The target is an ACT domain-containing protein from bacteria of the Telluria group. The site spans two helices and the loops and strands beside them, and the binder is an antibody Fv.

Target sequence: MPIPAPPRYSGSMELHEKIFRLRVERDVATATMETVLAVLRRGGLGLHSLSMAPGRHGVDVHVRVQADAPEPLLLCRLRLCNIIGVLKIRELPSAPDRRT

Starting Fv: VH: EVQLVESGAEVKKPGASVKVSCKASGYTFTNYLMHWVRQAPGQRLEWMGWILPNGGITKYSQKFQDRVTITRDTSASTAYMELSSLRSEDTAIYYCARPPDSAYYGGVYLVNYGLHYWGQGTLVTVSS VL: QSALTQPASVSGSPGQSITISCTGTSSDVDYLNFVSWFQQHPGKAPKLMLYDVSTRPSGVSSRFSGSKSGNTASLTISGLQAEDEADYYCSSKGEGQTVVFGGGTKLTVL

Predicted starting complex, target first:
């Protein structure tokens, strides 16, 4: 931790994070994922990671999203829930931080 | 200005079908869901289904899914609701309705459950 | 069917505040985030008064406000006026991106 990044301001610079698991309808998965990414971008959210794999009842998508406050993450969940082609959404527990 | 203009009143016999149209103007028809909602005399509002005109994806109420078909003609900016096997209980005013402007979000179609713009309603009477 | 329960009727006098409740069956906590409220006068199409719990469309009086707590959404009308006498419906998200309406509440202004 060298000369610190000087602008970590109290409160407003805290990193908040959520992991969402989406079940996406297979036949519209590409368009649905474009929409997921558009919601993240327009919400000003950080995309940490995104993975997709085939599932039994659709496409399973895990997205890790970051923001400077908790409210944008709540709005994100609400918007993702309403995307046509998102069949289910669940919030997963965060993994412990493993940075050394 | 957003307008939704529905087809005229209809009188049908039991067992027939009815197809109500809803012509949209004042906005890009393919950007917003179109919902269909009915109301029998003195009764509550009942949601029947919606269509996304871009691509034609539909969702139906479980109550109506065996008898309702919602379609659209994008070149005419018109949605349609067809209800088959009519009974006297289907006597109602049938409305088309569109979500608020916020339901379209920069190329994103949201299923917001507000219904801001309404057609004038189409009375369908089913009698012997 | 997910059900939304409203009282059948409420009443108030001019100038008072009244509240109409809309209570959902509970297991999907997200569905009450999408509550809308409609006013309907006899012979007219419904008018959207609130959506997304508390958002007022342009042209709706600030006398109409919305909130939610637990499994209940509420419409509050302050400064009650004779013209507020109407039927009021809530709606919300149902299963599978469907829509559910409440049974309606008749508001009488005494």
């Amino acid at each position: 931790m060298p000369i610190p990044a000087p602008p970590r301001y109290s409160g407003s610079m805290e990193l908040h994070e959520k992991i969402f698991r989406l079940r996406v309808e297979r036949d519209v998965a590409t368009a649905t994922m474009e929409t997921v990414l558009a919601v993240l971008r327009r919400g000003g959210l950080g995309l940490h990671s995104l993975s997709m794999a085939p599932g039994r009842h659709g496409v399973d998508v895990h997205v890790r999203v970051q923001a400077d406050a908790p409210e944008p993450l709540l709005l994100c969940r609400l918007r993702l829930c309403n995307i046509i082609g998102v069949l289910k959404i669940r919030e997963l527990p965060s993994a412990p931080d493993r940075r050394t | 200005e957003v307008q939704l203009v529905e087809s005229g009143a209809e009188v049908k016999k039991p067992g027939a079908s009815v197809k109500v149209s809803c012509k949209a103007s004042g906005y890009t028809f393919t950007n917003y869901l179109m919902h269909w909602v009915r109301q029998a005399p003195g009764q509550r509002l009942e949601w029947m289904g919606w269509i996304l005109p871009n691509g034609g994806i539909t969702k139906y109420s479980q109550k109506f899914q065996d008898r309702v078909t919602i379609t659209r003609d994008t070149s005419a900016s018109t949605a349609y609701m067809e209800l088959s096997s009519l009974r006297s209980e289907d006597t109602a005013i049938y409305y088309c309705a569109r979500p608020p402007d916020s339901a379209y979000y920069g190329g994103v179609y949201l299923v917001n459950y507000g219904l801001h713009y309404w057609g004038q309603g189409t009375l369908v009477t089913v009698s012997s | 069917q997910s059900a939304l329960t409203q009282p059948a009727s409420v009443s108030g006098s001019p100038g008072q505040s009244i509240t109409i409740s809309c209570t959902g069956t509970s297991s999907d906590v997200d569905y009450l985030n999408f509550v809308s409220w409609f006013q309907q006068h006899p012979g007219k199409a419904p008018k959207l008064m609130l959506y997304d719990v508390s958002t007022r469309p342009s042209g709706v009086s600030s006398r109409f406000s919305g909130s939610k707590s637990g499994n209940t959404a509420s419409l509050t009308i302050s400064g009650l006026q004779a013209e507020d006498e109407a039927d009021y419906y809530c709606s919300s998200k149902g299963e599978g991106q469907t829509v559910v309406f409440g049974g309606g509440t008749k508001l009488t202004v005494l």

Every structure and effect here comes from a computer model of the interface, not from measurement. Numbering is sequential along each chain rather than following an antibody scheme. Binder residues are labelled heavy or light.

At the start, heavy Trp50 and Leu52 in CDR-H2 lie against the target's loop residue Ile84. In CDR-H3, heavy Leu110 covers target Asn82 and Ile83, while heavy Val111 forms a main-chain hydrogen bond with that asparagine. The light chain follows the target helix from Arg77 to Asn82.

Round 1 changes heavy tyrosine 109 to methionine, valine 111 to glutamine and tyrosine 113 to glutamine. Predicted affinity is about the same, so the starting design remains the current lead. Both CDR-H3 tyrosines only graze the target, as do their replacements. Heavy Gln111 gives up the packing against target Ile84 but keeps the main-chain bond to Asn82, which does not require a valine side chain.

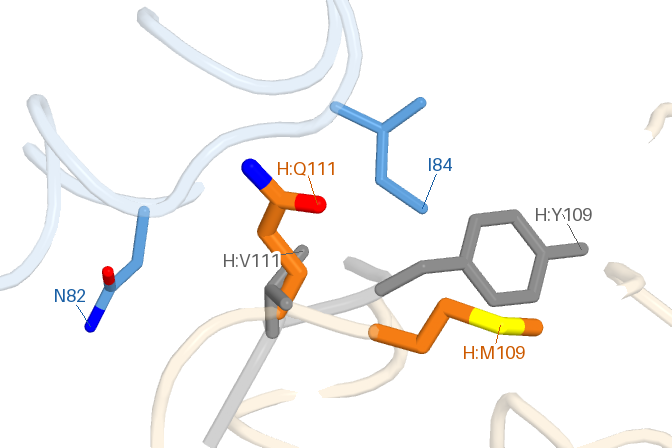
Heavy valine 111 to glutamine and tyrosine 109 to methionine near target Asn82 and Ile84, with old side chains gray, new ones orange and target residues blue. Dashes in these pictures mark polar contacts in a single prediction; the description keeps to bonds found in a majority of the models.

Round 2 takes heavy valine 108 to tryptophan, heavy leucine 110 to histidine and light asparagine 33 to leucine. Computed binding goes down. The original residues touch target Thr35, the Asn82 and Ile83 pair, and Leu78, respectively. A polar histidine may suit target Ile83 poorly, but the variant cannot be placed reliably enough to check.

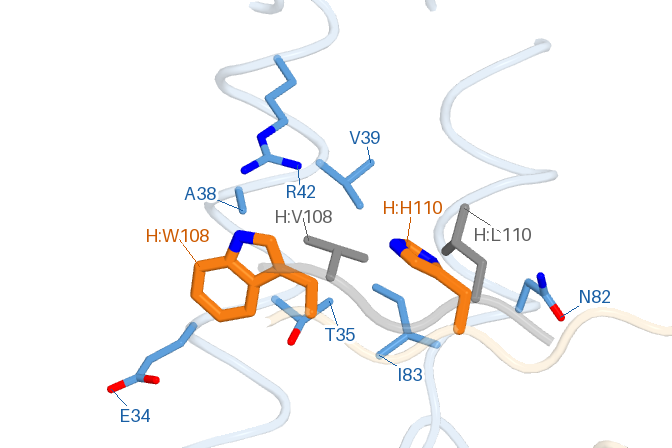
Heavy leucine 110 to histidine and valine 108 to tryptophan, with target Thr35, Asn82 and Ile83.

In round 3, heavy leucine 110 goes to phenylalanine, light asparagine 33 to glutamine and light phenylalanine 34 to aspartate. The prediction is roughly level, and the lead stays. Heavy Phe110 adds target Arg79 to its contacts, and light Gln33 moves from target Leu78 to Cys81 and the Ile89 backbone, while light Asp34 makes little contact. The binder shifts, gaining hydrogen bonds but losing the salt bridge from light Asp30 to target Arg77, so the effects plausibly cancel.

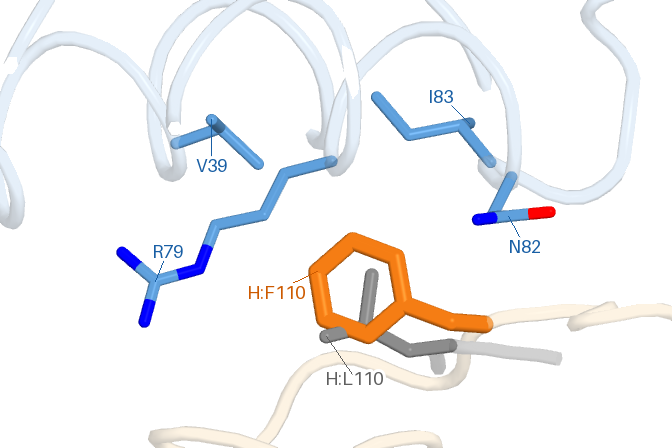
Heavy leucine 110 to phenylalanine among target Val39, Arg79, Asn82 and Ile83.

Round 4 combines heavy leucine 33 to valine, heavy leucine 52 to methionine and light phenylalanine 34 to glutamine, and is disfavored by the calculation. In the lead, both leucines border target Ile84, and the CDR-L1 phenylalanine rests on target Leu78 and Asn82. Losing that ring may uncover nonpolar helix surface, although the new contacts are uncertain.

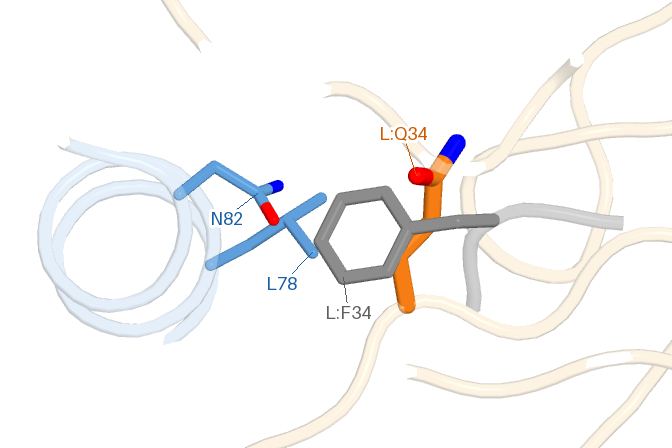
Light phenylalanine 34 to glutamine beside target Leu78 and Asn82.

Round 5 tries heavy leucine 52 to isoleucine, heavy valine 108 to threonine and light aspartate 30 to leucine. It comes out behind in the prediction, with no dependable binding geometry. Leucine cannot replace the aspartate's salt bridge to target Arg77, which is one likely cost. The other substitutions could also disturb packing on target Ile84 and Thr35.

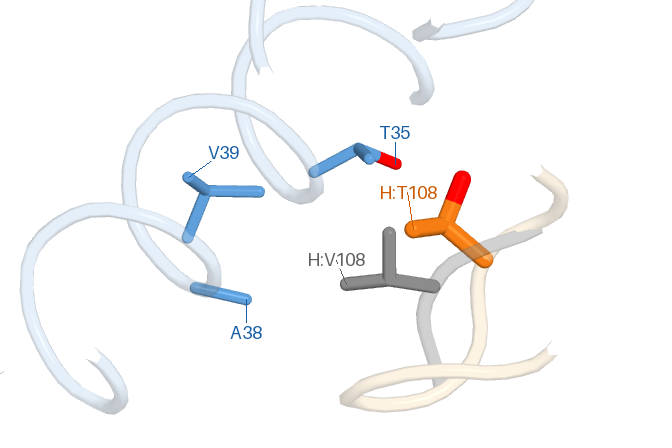
Heavy valine 108 to threonine, overlaid on the lead's pose near target Thr35, Ala38 and Val39.

Round 6 changes heavy leucine 52 to phenylalanine and valine 111 to proline. Predicted affinity is higher, and this becomes the current lead. Heavy Phe52 keeps the contact with target Ile84 using a broader nonpolar face. Proline has no backbone NH, and the main-chain bond to target Asn82 disappears, but its ring sits against both Asn82 and Ile84. Neighboring heavy Leu110 now reaches target Val39 and Arg79. Better packing may outweigh the lost bond, though neither substitution is tested alone.

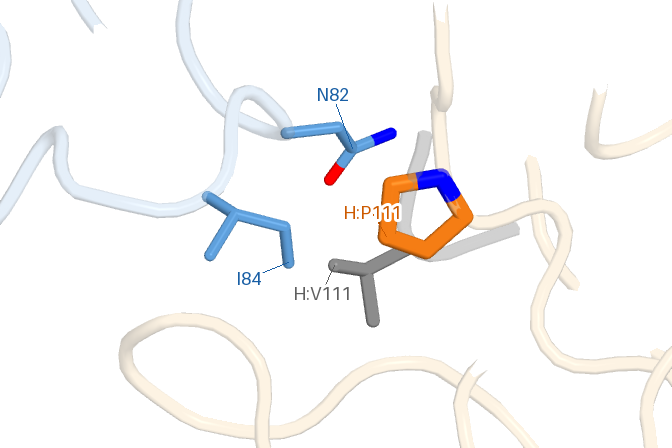
Heavy valine 111 to proline next to target Asn82 and Ile84.

Round 7 takes heavy leucine 33 to phenylalanine, tyrosine 105 to histidine and proline 111 back to valine. Computed binding drops sharply. The lead has heavy Tyr105 against target Arg42, the proline on target Asn82 and Ile84, and heavy Leu33 just brushing that isoleucine. Without a trustworthy model of the variant, the contacts cannot say which change matters.

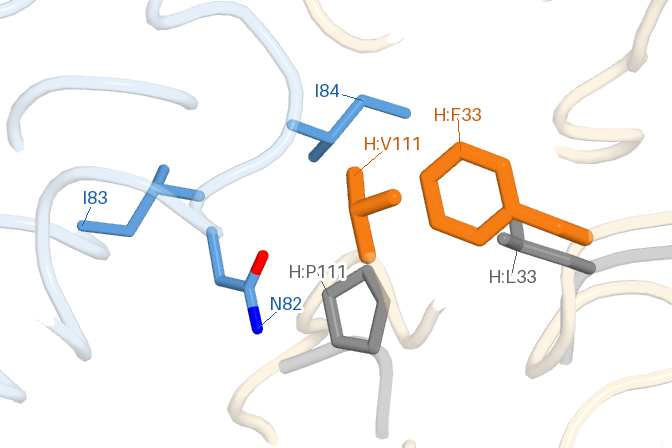
Heavy proline 111 to valine and leucine 33 to phenylalanine around target Asn82, Ile83 and Ile84.

In round 8, the substitutions are heavy phenylalanine 52 to methionine, heavy leucine 110 to phenylalanine and light valine 29 to phenylalanine. Predicted affinity is lower. Heavy Met52 hardly reaches target Ile84, and heavy Phe110 leaves target Val39 and Ile83, lying on Arg79 and Asn82. Light Phe29 finds no stable partner. Thinner hydrophobic contact is a reasonable explanation, despite a new backbone bond from heavy Gly106 to target Arg42.

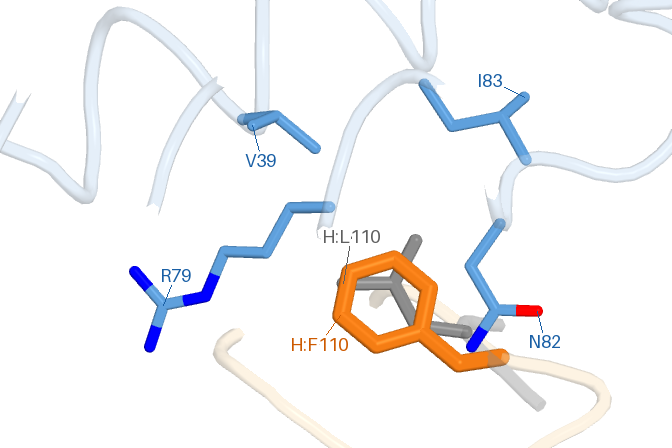
Heavy leucine 110 to phenylalanine, shown with target Val39, Arg79, Asn82 and Ile83.

Round 9 brings heavy tyrosine 113 to isoleucine, light asparagine 33 to tyrosine and light phenylalanine 34 to asparagine. The calculation strongly disfavors it. In the current lead, both aromatic residues press on target Asn82, the tyrosine also hydrogen bonding to it, while light Asn33 meets target Leu78. The variant's placement is unresolved, but stripping both rings from around that target asparagine is probably costly.

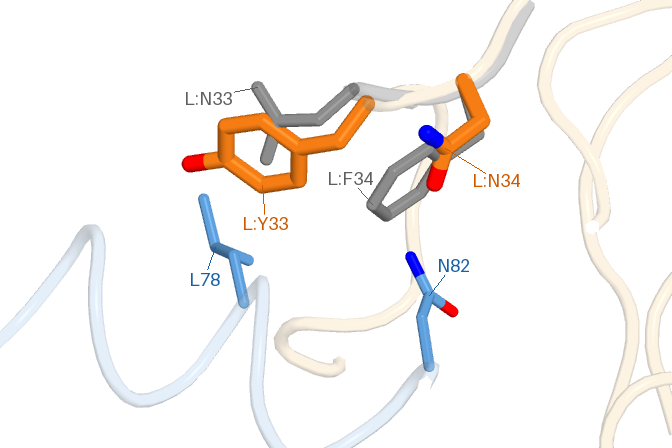
Light phenylalanine 34 to asparagine and asparagine 33 to tyrosine, superimposed on the lead's pose by target Leu78 and Asn82.

Round 10 pairs heavy tyrosine 105 to isoleucine with light phenylalanine 34 to asparagine, and falls far behind in the prediction. It removes the rings that meet target Arg42 and Asn82, and no convincing complex emerges. The substitution shared with round 9 casts suspicion on light position 34 without isolating it.

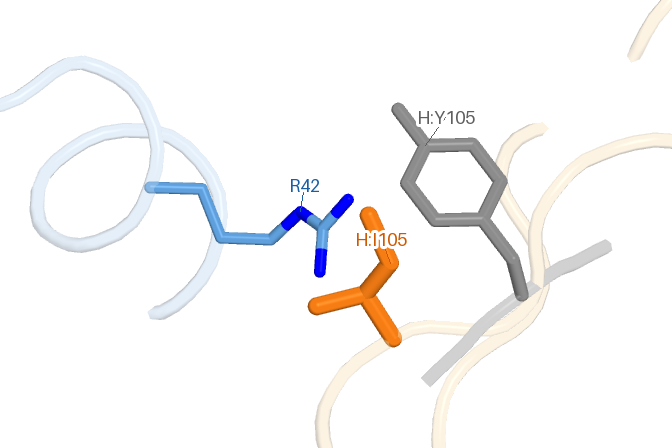
Heavy tyrosine 105 to isoleucine, placed on the lead's pose beside target Arg42.

Round 11 changes light asparagine 33 to arginine and lysine 93 to serine. Predicted affinity is much lower. The asparagine sits against target Leu78, whereas the CDR-L3 lysine only skims target Cys81 and Asn82. A long, charged arginine may fit badly beside a leucine flanked by target Arg77 and Arg79, but there is no reliable structure to confirm this.

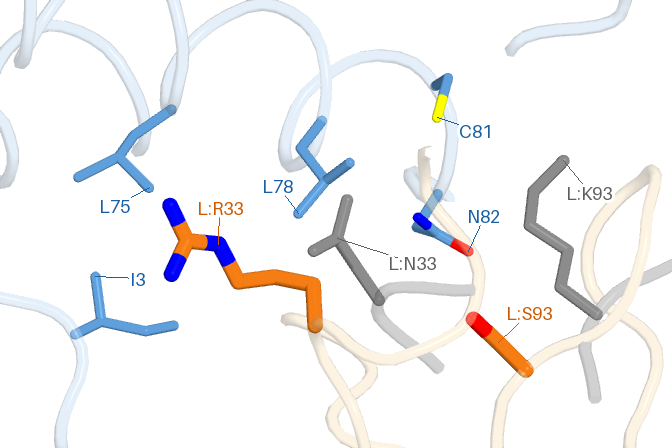
Light asparagine 33 to arginine and lysine 93 to serine near target Leu78, Cys81 and Asn82.

With heavy valine 108 to leucine and leucine 110 to phenylalanine in round 12, computed binding goes down. Heavy Leu108 still makes only glancing contact with the target helix bearing Thr35 and Ala38. Heavy Phe110 keeps target Val39 but loses packing on Arg79 and Ile83. As in round 8, a branched leucine seems to fit this lead better than a flat ring, though round 3 tolerates the ring in a shifted pose.

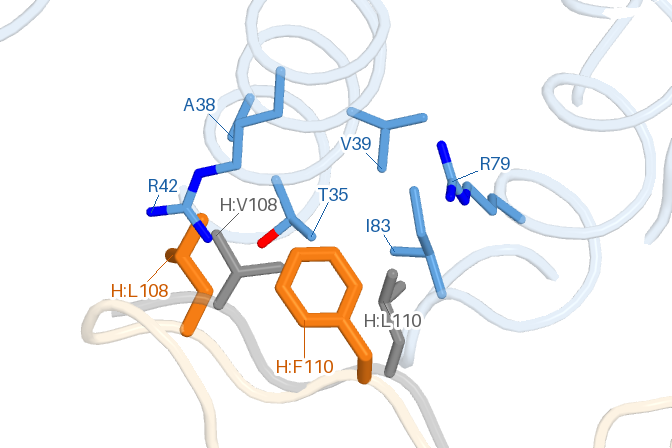
Heavy leucine 110 to phenylalanine and valine 108 to leucine, with target Thr35, Ala38, Val39, Arg79 and Ile83.

Round 13 takes heavy leucine 110 to arginine, heavy proline 111 to alanine and light phenylalanine 34 to tyrosine. It is heavily disfavored by the calculation. The new geometry is uncertain, but arginine would put a positive charge among target Val39, Ile83 and Arg79, an unpromising match. The smaller alanine and the added hydroxyl might also upset packing around target Asn82.

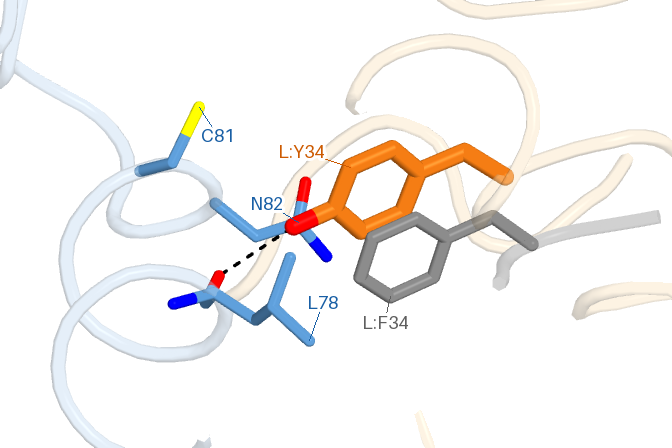
Light phenylalanine 34 to tyrosine alongside target Leu78, Cys81 and Asn82.

Round 14 changes heavy leucine 33 to phenylalanine, valine 108 to tyrosine and proline 111 to valine. It comes out ahead in the prediction and becomes the current lead. In CDR-H1, heavy Phe33 turns a marginal touch on target Ile84 into real packing. Heavy Tyr108 likewise spans the gap to the target helix, lying along Glu34, Thr35 and Ala38. Heavy Val111 restores the main-chain bond to target Asn82, and heavy Tyr109 adds one to target Ile84, although heavy Leu110 leaves target Val39. Round 7 shares two of these substitutions, so their value apparently depends on what accompanies them.

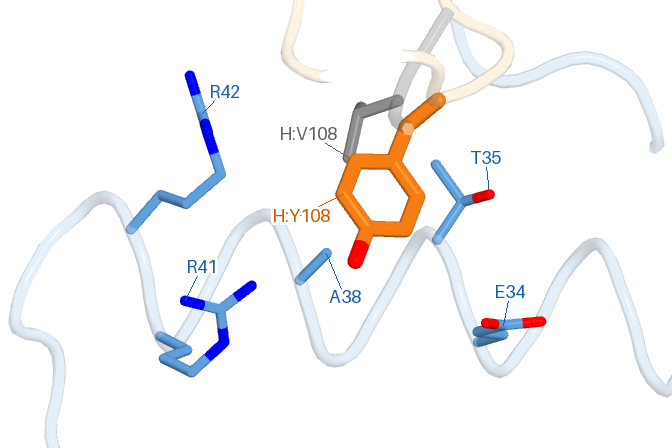
Heavy valine 108 to tyrosine by target Glu34, Thr35, Ala38 and Arg42.

Round 15 takes heavy aspartate 101 to glycine, heavy tyrosine 105 to histidine and light glutamine 97 to serine. Predicted affinity is much higher, and all three are kept. The local contacts do not explain it: heavy position 101 has no lasting contact either way, heavy His105 retains only a slight touch on target Arg42, and light Ser97 loses hydrogen bonds to the target backbone at Cys81 and Ile83.

Elsewhere, heavy Lys59 gains a salt bridge to target Glu25, the heavy Gly106 backbone bonds to target Arg42, and heavy Tyr108 reaches target Val39, while heavy Tyr109 releases target Ile84. Smaller side chains and a flexible glycine may let the loops settle differently.

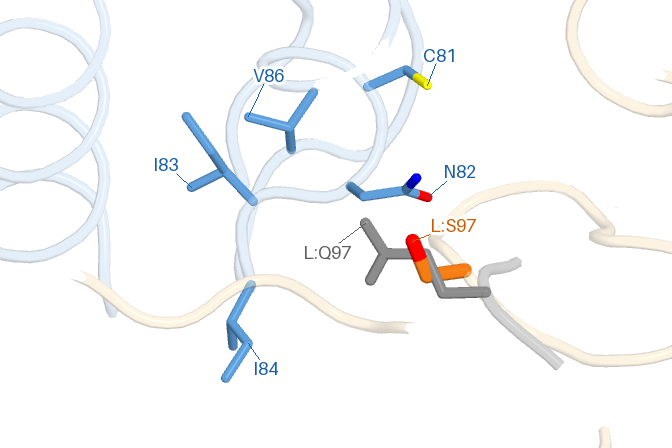
Light glutamine 97 to serine near target Cys81, Asn82 and Ile83.

The round 15 design is the best overall, with predicted affinity far above the start. It carries heavy Phe33, Phe52, Gly101, His105 and Tyr108, plus light Ser97.

Final Fv: VH: EVQLVESGAEVKKPGASVKVSCKASGYTFTNYFMHWVRQAPGQRLEWMGWIFPNGGITKYSQKFQDRVTITRDTSASTAYMELSSLRSEDTAIYYCARPPGSAYHGGYYLVNYGLHYWGQGTLVTVSS VL: QSALTQPASVSGSPGQSITISCTGTSSDVDYLNFVSWFQQHPGKAPKLMLYDVSTRPSGVSSRFSGSKSGNTASLTISGLQAEDEADYYCSSKGEGSTVVFGGGTKLTVL

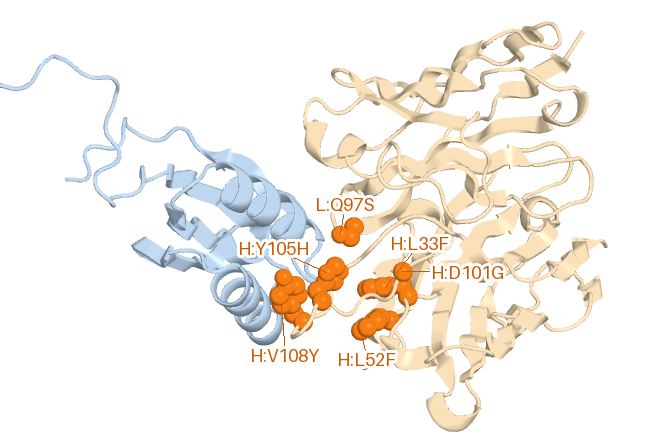
The final complex, with the target pale blue, the binder pale orange and side chains that differ from the start as orange spheres.

For this target, the predictions favor a largely aromatic cluster around Ile84, supplied by heavy Phe33, Trp50, Phe52 and Ile57. They favor tyrosine at heavy 108 along the target helix from Thr35 to Arg42, and leucine at heavy 110 against target Arg79 and Ile83. Target Asn82 is best served by a main-chain bond from heavy Val111, with the rings of heavy Tyr113 and light Phe34 around it. At the rim, the preferred design matches charges: light Asp28 and Asp30 with target Arg77, light Glu95 with target Arg23, and heavy Lys59 with target Glu25.

The predictions argue against histidine or arginine at heavy 110, methionine or isoleucine at heavy 52, and leucine, tyrosine or arginine at light 33. No variant that replaces light Phe34 comes out ahead. Because every substitution is tested alongside others, treat these as preferences that depend on the surrounding loops.